Biochemist: Our target is the UPF0738 protein Bsph_1225 from Lysinibacillus sphaericus: MRKIYTIETSNFEQDQLHFSLNDNEVNLQLKPAGQLIADSDDFAFIYLLDAGEDYHYLRFPPSSWENLVHILQKKKDPILRINDEAIELINFYDELEMLVYNIEGNYNYGAEFVQTVEQHFKAILAE

The starting binder is a nanobody, numbered sequentially along its chain: EVQLVESGGGLVQPGRSLTLSCAASGFAFSSSLMGWYRQAPGKQRELVALIIATLTEYADSVKGRFTISRDNAKNSIYLQMNSLRPEDTALYYCAKGRITDDDYSTSDYAYWGQGTQVTVSS

Here is the predicted structure of the unmutated complex.
């Protein structure tokens, strides 16, 4: 079973975005895997967390994409705060920038997904 | 509509290799979770390999012998099967699923090809 954490809250601290989660079942020390993927079927960006024996998935639905635009504007990787841990999501900015530009105009991702990404990230794609 | 077309099955001797191909159409291939499943007679369909972007996962029984790969330009996935054994005999299915889905066999969103037969026998 894939473990998926959906982002619910965020805030800025010193030009760096912090995402906060609570999960009563997390007993593992999670490490950032440095990879972001697009999910065009269920409209999300997903960051991979290394949980030792498998990967856990940090899911960013469209309701969170305003925060992703801020990450691209500030050019800083965000921090995940989960329980008592703080994890810097390494390569997040670089991966997100690459994905947003790769999706722009690329109908292999599906027309509705492409249009949704272009709409939410228009401030970035306009320059 | 989603279409998955497997090819490359056949009869081979133990210890030999085969490459399976699956041509995909009708969906956003580059971001999709794709995989290979197999079903031997009288058994349930089981996972062989998954690929999500560049991340690959394998069943324990095939690790080190099988390799899944993806070619986004050709909308295709492949399964390179080396050191084949009689217990690898099965109907091999290409599958498209969702990242949020753990079990394709019960999912309304999973899609399957027709399967390609692999028979490993002396």
């Amino acid at each position: 079973m894939r473990k998926i954490y959906t982002i619910e809250t965020s805030n800025f601290e010193q030009d760096q975005l912090h995402f906060s989660l609570n999960d009563n079942e997390v007993n593992l020390q999670l490490k950032p895997a440095g990879q972001l993927i697009a999910d065009s079927d269920d409209f999300a960006f997903i960051y991979l967390l290394d949980a030792g024996e498998d990967y856990h998935y940090l899911r960013f639905p469209p309701s969170s994409w305003e925060n992703l635009v801020h990450i691209l504007q500030k050019k800083k990787d965000p921090i995940l705060r989960i329980n008592d841990e703080a994890i810097e999501l390494i390569n997040f900015y670089d991966e997100l920038e690459m994905l947003v530009y790769n999706i722009e105009g690329n109908y292999n991702y599906g027309a509705e997904f492409v249009q949704t990404v272009e709409q939410h990230f228009k401030a970035i794609l306009a320059e | 509509e989603v279409q998955l077309v497997e090819s490359g099955g056949g009869l081979v001797q133990p210890g030999r290799s085969l490459t399976l191909s699956c041509a995909a159409s009708g969906f956003a291939f580059s971001s999709s979770l794709m995989g290979w499943y197999r079903q031997a007679p009288g058994k349930q369909r089981e996972l062989v390999a998954l690929i999500i972007a560049t991340l690959t996962e394998y069943a324990d029984s095939v690790k080190g012998r099988f390799t899944i790969s993806r070619d986004n330009a050709k909308n295709s996935i492949y399964l390179q099967m080396n050191s084949l054994r009689p217990e690898d005999t099965a109907l091999y299915y290409c599958a498209k699923g969702r990242i949020t889905d753990d079990d394709y066999s019960t999912s309304d969103y999973a899609y399957w090809g027709q399967g390609t037969q692999v028979t490993v026998s002396s």

Where does it sit?

Structural biologist: Across target strands bearing Ile37, Leu48, Tyr55 and Tyr57, reaching Arg2, Asp41 and Asp42 in the target's loops and Tyr109 in a helix. Every structure and binding verdict here comes from computation rather than measurement.

Biochemist: Is Thr106 to Val, in CDR3, a favourable mutation?

Structural biologist: Thr106 has no lasting contact with the target, and the prediction is neutral. Valine finds no partner either, so threonine stays.

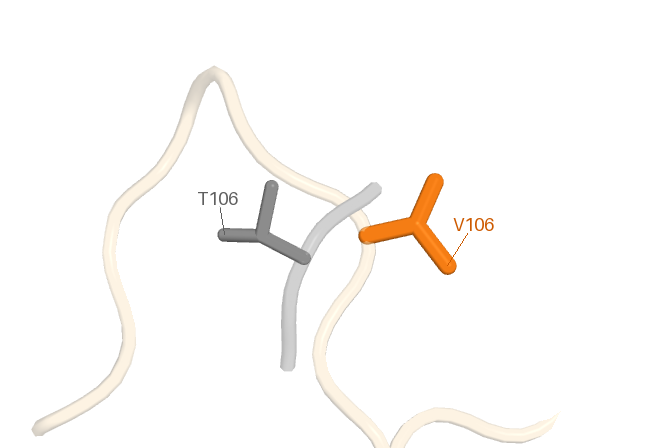
Thr106 to Val, with the old side chain gray and the new orange; target residues, blue in close-ups, are too distant to appear. The close-ups each come from a single predicted structure, whose polar contacts are dashed; some don't hold up in repeat predictions, and the text doesn't count them.

Biochemist: Would Ile99 to Phe, in CDR3, bind better or worse?

Structural biologist: Ile99 rests against target Asp39, Ile46 and Tyr57, and its backbone hydrogen-bonds to target Arg2. Probably worse, by prediction. The ring adds target Ile37, but that backbone bond goes, as do hydrogen bonds from binder Thr100 and Asp101. Extra bulk may unsettle the loop.

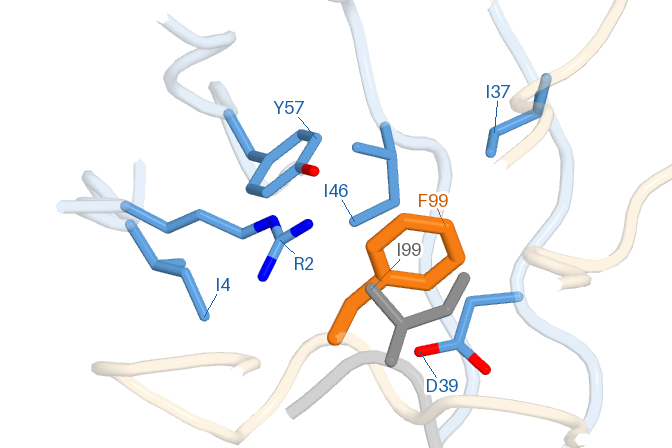
Ile99 to Phe, with target Arg2, Ile37, Asp39, Ile46 and Tyr57.

Biochemist: Does Ser31 to Asp, in CDR1, make a stronger or weaker binder?

Structural biologist: Ser31 hydrogen-bonds to target Ser40 and touches target Tyr109. The variant is predicted to be stronger and becomes the best design so far. Aspartate lies against target Ile37, Ala38 and Tyr109, hydrogen-bonding to the tyrosine, while binder Ala28 gains a backbone bond to target Asn108. A carboxylate is a good acceptor for a tyrosine hydroxyl, which may anchor CDR1.

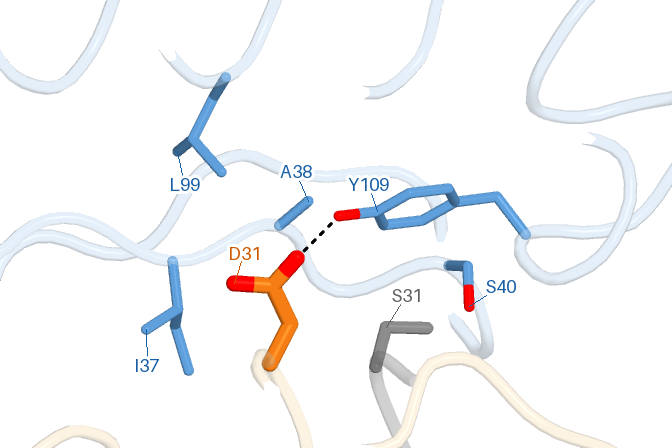
Ser31 to Asp, with target Ile37, Ala38, Ser40 and Tyr109.

Biochemist: Tell me whether Asp31 to Tyr, with Asp108 to Glu in CDR3, affects binding.

Structural biologist: Asp31 holds that Tyr109 bond, while Asp108 has no regular partner. It seems to: predicted binding weakens greatly. The nanobody cannot be placed reliably, so I can neither describe new contacts nor blame one mutation.

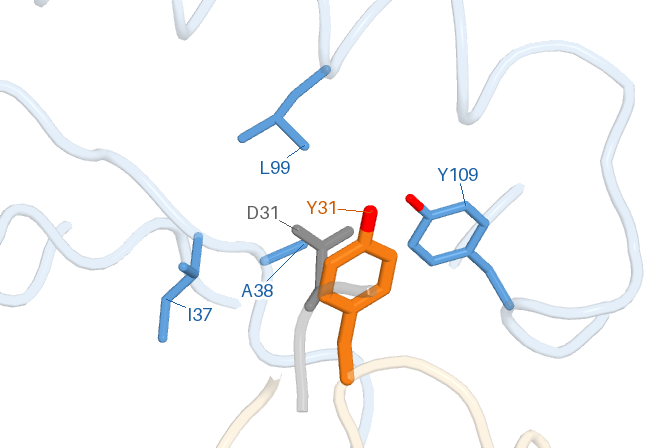
Asp31 to Tyr, with target Ile37, Ala38, Leu99 and Tyr109.

Biochemist: Would Leu33 to Tyr in CDR1, plus Ile52 to Phe in CDR2, help or hurt?

Structural biologist: Leu33 grazes target Arg2, and Ile52 sits on target Ile37, Leu48 and Tyr57. The pair is predicted to hurt. Tyr33 hydrogen-bonds to target Arg2, Phe52 meets target Ile37, Asp39 and Ile46, and the nanobody shifts. Perhaps the larger rings don't fit the previous arrangement.

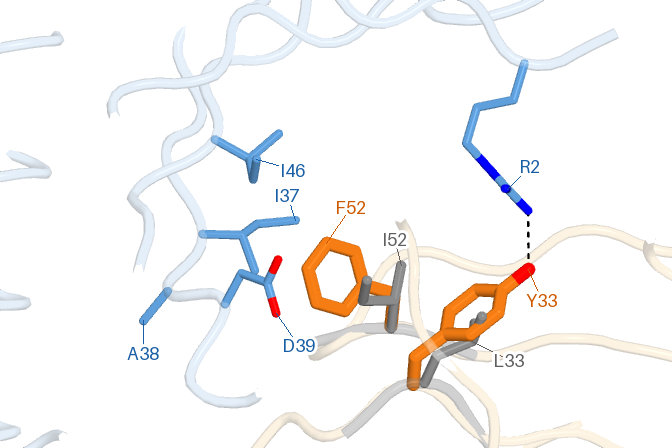
Leu33 to Tyr and Ile52 to Phe, with the old binder overlaid on the new pose beside target Arg2, Ile37, Asp39 and Ile46.

Biochemist: Is Thr100 to Arg, in CDR3, favourable?

Structural biologist: Thr100 only brushes target Arg2, Ile4 and Tyr57 here. The computed effect is neutral, so threonine remains. Arginine forms a salt bridge with target Asp42, but the cost of stripping water from exposed charges may cancel the gain.

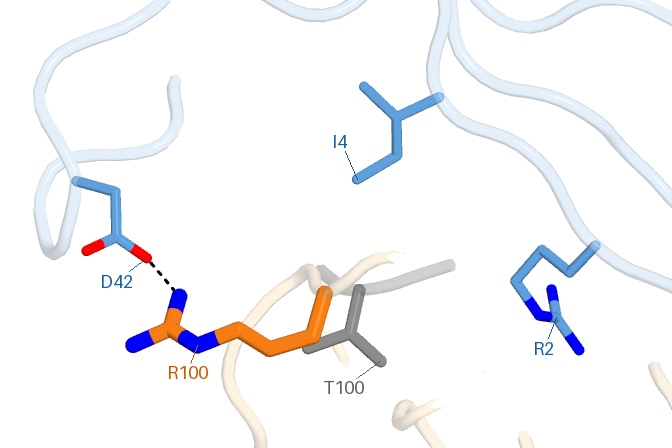
Thr100 to Arg, with target Arg2, Ile4 and Asp42.

Biochemist: Would Leu55 to Lys, in CDR2, bind better or worse than the best design so far?

Structural biologist: Leu55 leans on target Gln35, Leu48 and Tyr55. Predicted binding is about the same, and leucine stays. Lysine retains only target Tyr55, though new CDR3 contacts may compensate.

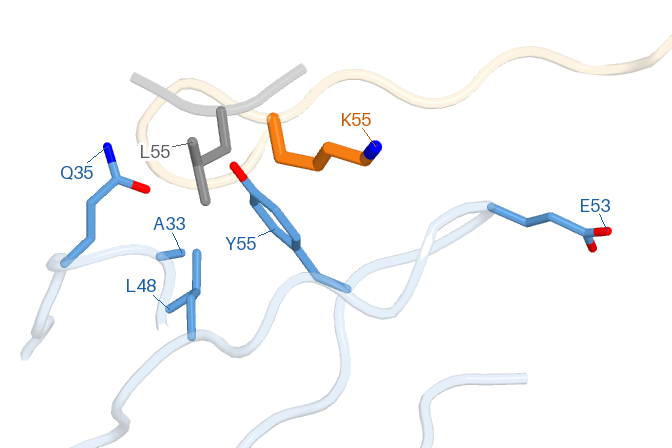
Leu55 to Lys, with target Gln35, Leu48 and Tyr55.

Biochemist: With Gly97 to Leu and Ser105 to Arg, both in CDR3, is binding stronger or weaker?

Structural biologist: Gly97 scarcely reaches target Asp41, and Ser105 has no stable contact. Stronger, the prediction says, so both mutations carry forward. Neither new side chain engages the target steadily, so contacts don't explain it. Replacing glycine might stiffen the loop, and positive charge might suit this acidic target.

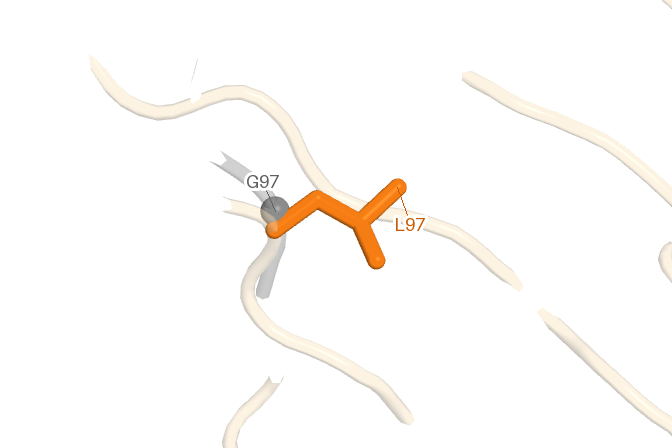
Gly97 to Leu, with no target residue close enough to draw.

Biochemist: Does Ala28 to Pro in CDR1, with Ile52 to Leu, affect binding?

Structural biologist: Ala28 touches target Tyr109 and shares a backbone hydrogen bond with target Asn108; Ile52 still covers target Ile37, Leu48 and Tyr57. Modelled binding weakens slightly. Proline, which has no amide hydrogen, keeps the tyrosine contact but loses the bond, and leucine loses target Leu48. Either loss could matter.

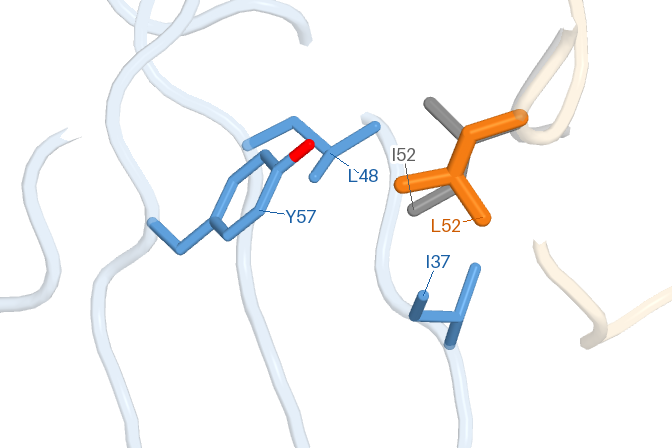
Ile52 to Leu, with target Ile37, Leu48 and Tyr57.

Biochemist: Would Asp102 to Tyr and Tyr104 to Val, in CDR3, help or hurt?

Structural biologist: Asp102 skims target Arg2, while Tyr104 lies against it and hydrogen-bonds to it. Neither, really, by prediction, so the pair is dropped. Both replacements only graze that arginine. New hydrogen bonds from binder Asp31 and Arg98 to the target backbone may offset the loss.

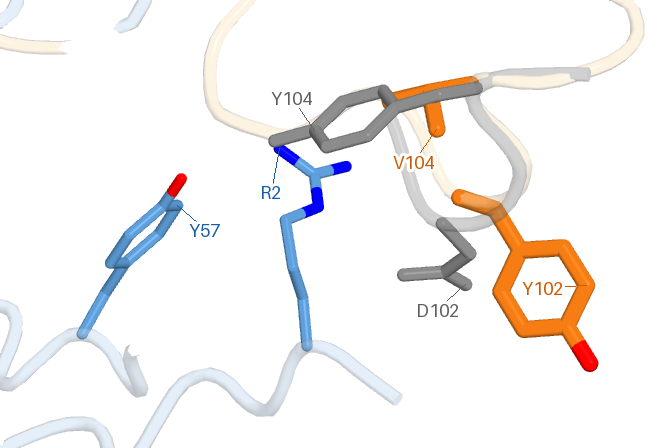
Asp102 to Tyr and Tyr104 to Val, with target Arg2 and Tyr57.

Biochemist: Is Ser32 to Ala in CDR1, together with Asp108 to Lys, favourable?

Structural biologist: Neither original residue contacts the target consistently. Yes, it is predicted to be favourable, and this becomes the best design so far. The contacts are unchanged and offer no explanation. Longer-range attraction to the acidic target is plausible, but this round doesn't separate the mutations.

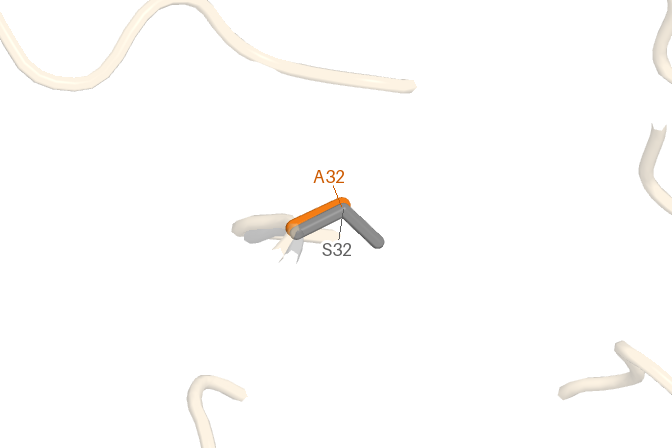
Ser32 to Ala, with no target residue near enough to show.

Biochemist: Would Glu57 to Ile, in CDR2, bind better or worse?

Structural biologist: Glu57 touches target Asp54 and hydrogen-bonds to the backbone of target Tyr55. Worse, in the prediction. Isoleucine rests on that tyrosine, but its side chain cannot hydrogen-bond, which may account for the decline.

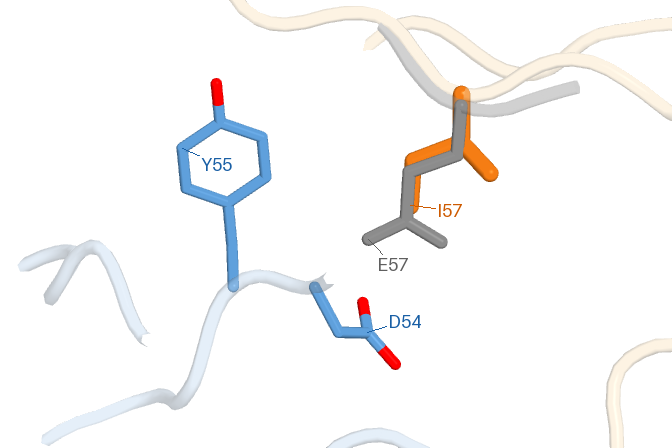
Glu57 to Ile, with target Asp54 and Tyr55.

Biochemist: Is Asp31 to Thr with Thr100 to Phe stronger or weaker?

Structural biologist: Asp31 engages target Ile37, Ala38 and Tyr109, and Thr100 now hydrogen-bonds to target Asp42. Predicted binding is far weaker. Thr31 bonds to the backbone of target Ala38 but loses the tyrosine. Phe100 meets target Ile4, Asp42 and Arg59 without a hydrogen bond. Giving up the original polar partners is a likely cause.

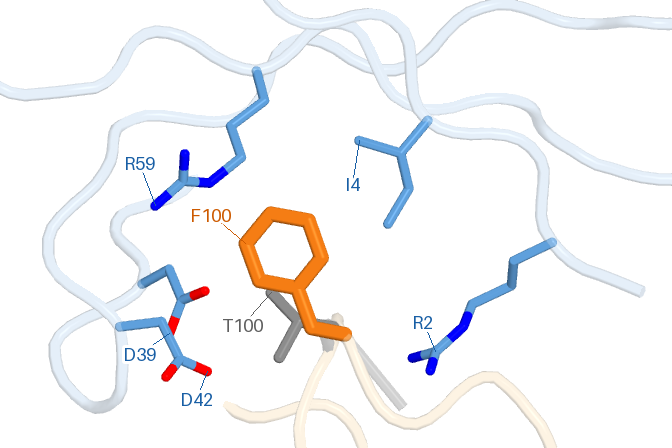
Thr100 to Phe, with target Ile4, Asp42 and Arg59.

Biochemist: Tell me whether Ile99 to Lys affects binding.

Structural biologist: Ile99 now lies against target Asp39 and Tyr57. It seems to: computed binding weakens sharply. Lysine keeps both, adds target Ile37 and bonds to the backbone of target Ala38, while binder Asp31 and Thr54 lose contacts. Partly burying a charge probably costs more than the new bond returns.

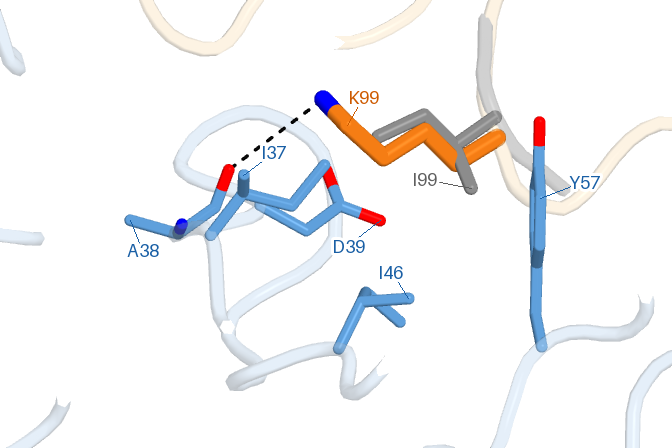
Ile99 to Lys, with target Ile37, Ala38, Asp39 and Tyr57.

Biochemist: Would Ser107 to Ala, in CDR3, help or hurt?

Structural biologist: Ser107 has no persistent target partner. The mutation is predicted to help slightly and is kept. Alanine has no partner either, leaving the small gain unexplained.

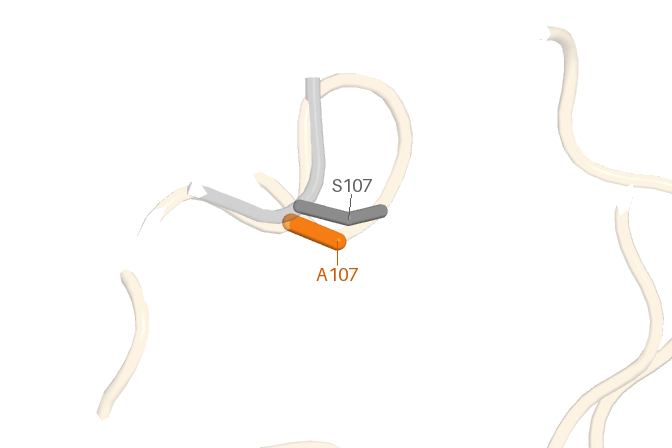
Ser107 to Ala, with no target residue within drawing range.

Biochemist: Is Thr54 to His, in CDR2, favourable?

Structural biologist: Thr54 hydrogen-bonds to target Gln35. No, the prediction is unfavourable. Histidine hardly reaches the glutamine, so the lost bond is a plausible reason.

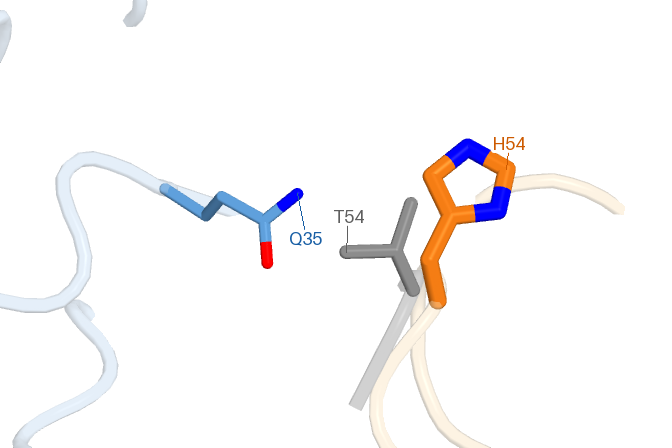
Thr54 to His, with target Gln35.

Biochemist: Would Thr54 to Lys bind better or worse?

Structural biologist: Against threonine, with its bond to target Gln35, predicted binding is about the same, so threonine stays. Lysine lies along the glutamine and bonds to it through its own backbone. Keeping hold of that glutamine may matter more than how it is held.

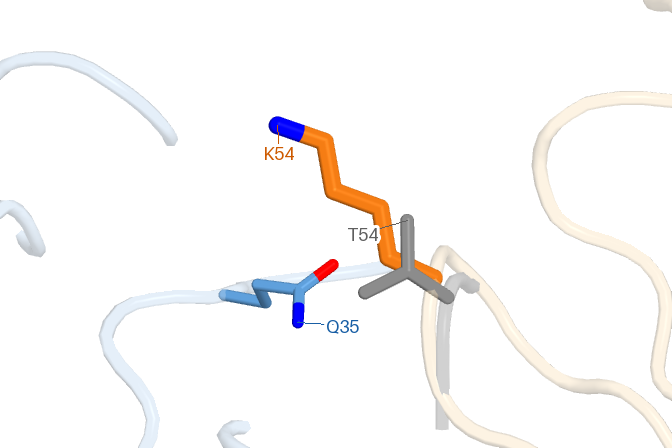
Thr54 to Lys, with target Gln35.

Biochemist: Is Asp31 to Tyr with Glu57 to Phe stronger or weaker?

Structural biologist: Asp31 still bonds to target Tyr109, whereas Glu57 now only brushes target Met1 and Asp54. Far weaker, by prediction. Tyr31 touches target Ile37 and Leu99 without that bond, Phe57 meets target Asp54 and Tyr55, and binder Ile52 loses target Leu48 and Tyr57. Every round replacing Asp31 fares badly, which implicates it, although each includes a second mutation.

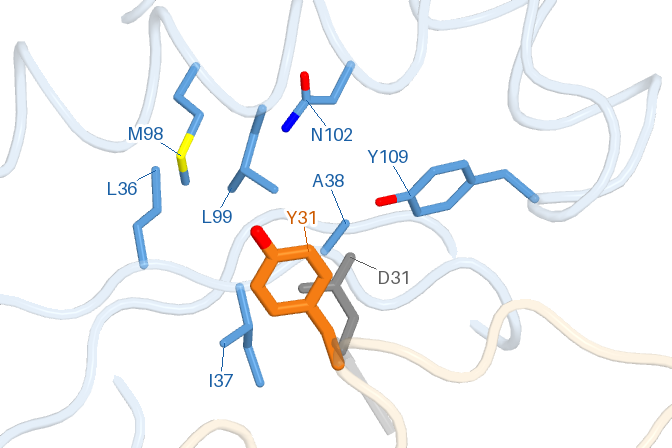
Asp31 to Tyr, with target Ile37, Ala38, Leu99 and Tyr109.

Biochemist: Which design is best overall?

Structural biologist: The one combining Ser31 to Asp, Ser32 to Ala, Gly97 to Leu, Ser105 to Arg, Ser107 to Ala and Asp108 to Lys. It is predicted to bind far better than the start, with a confidently modelled interface.

Its sequence is: EVQLVESGGGLVQPGRSLTLSCAASGFAFSDALMGWYRQAPGKQRELVALIIATLTEYADSVKGRFTISRDNAKNSIYLQMNSLRPEDTALYYCAKLRITDDDYRTAKYAYWGQGTQVTVSS

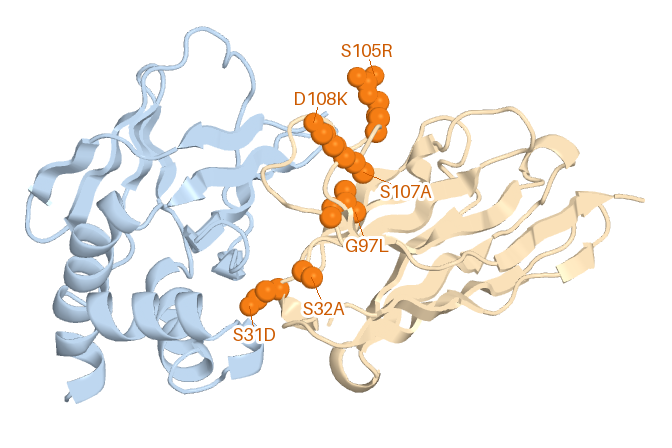
The whole final complex, with the target pale blue, the binder pale orange and side chains that differ from the start as orange spheres.

Biochemist: So what does this target want from a binder?

Structural biologist: The predictions favour aspartate at binder position 31, bonded to target Tyr109, and isoleucines at 52 and 99 against the strand surface around target Tyr57. They also favour a hydrogen bond from binder position 54 to target Gln35. Binder Lys96 and Arg98 form salt bridges with target Asp41 and Asp42, though neither is varied, and binder Thr100 adds a hydrogen bond to the latter. Extra positive charge in CDR3 outside the contact surface accompanies gains, but only in paired mutations.

They argue against lysine, and probably phenylalanine, at binder position 99, histidine at 54 and isoleucine at 57. Paired mutations also caution against replacing Asp31 or Ile52. A new hydrogen bond or salt bridge alone doesn't ensure better predicted binding, so check what the rest of the interface gives up for it.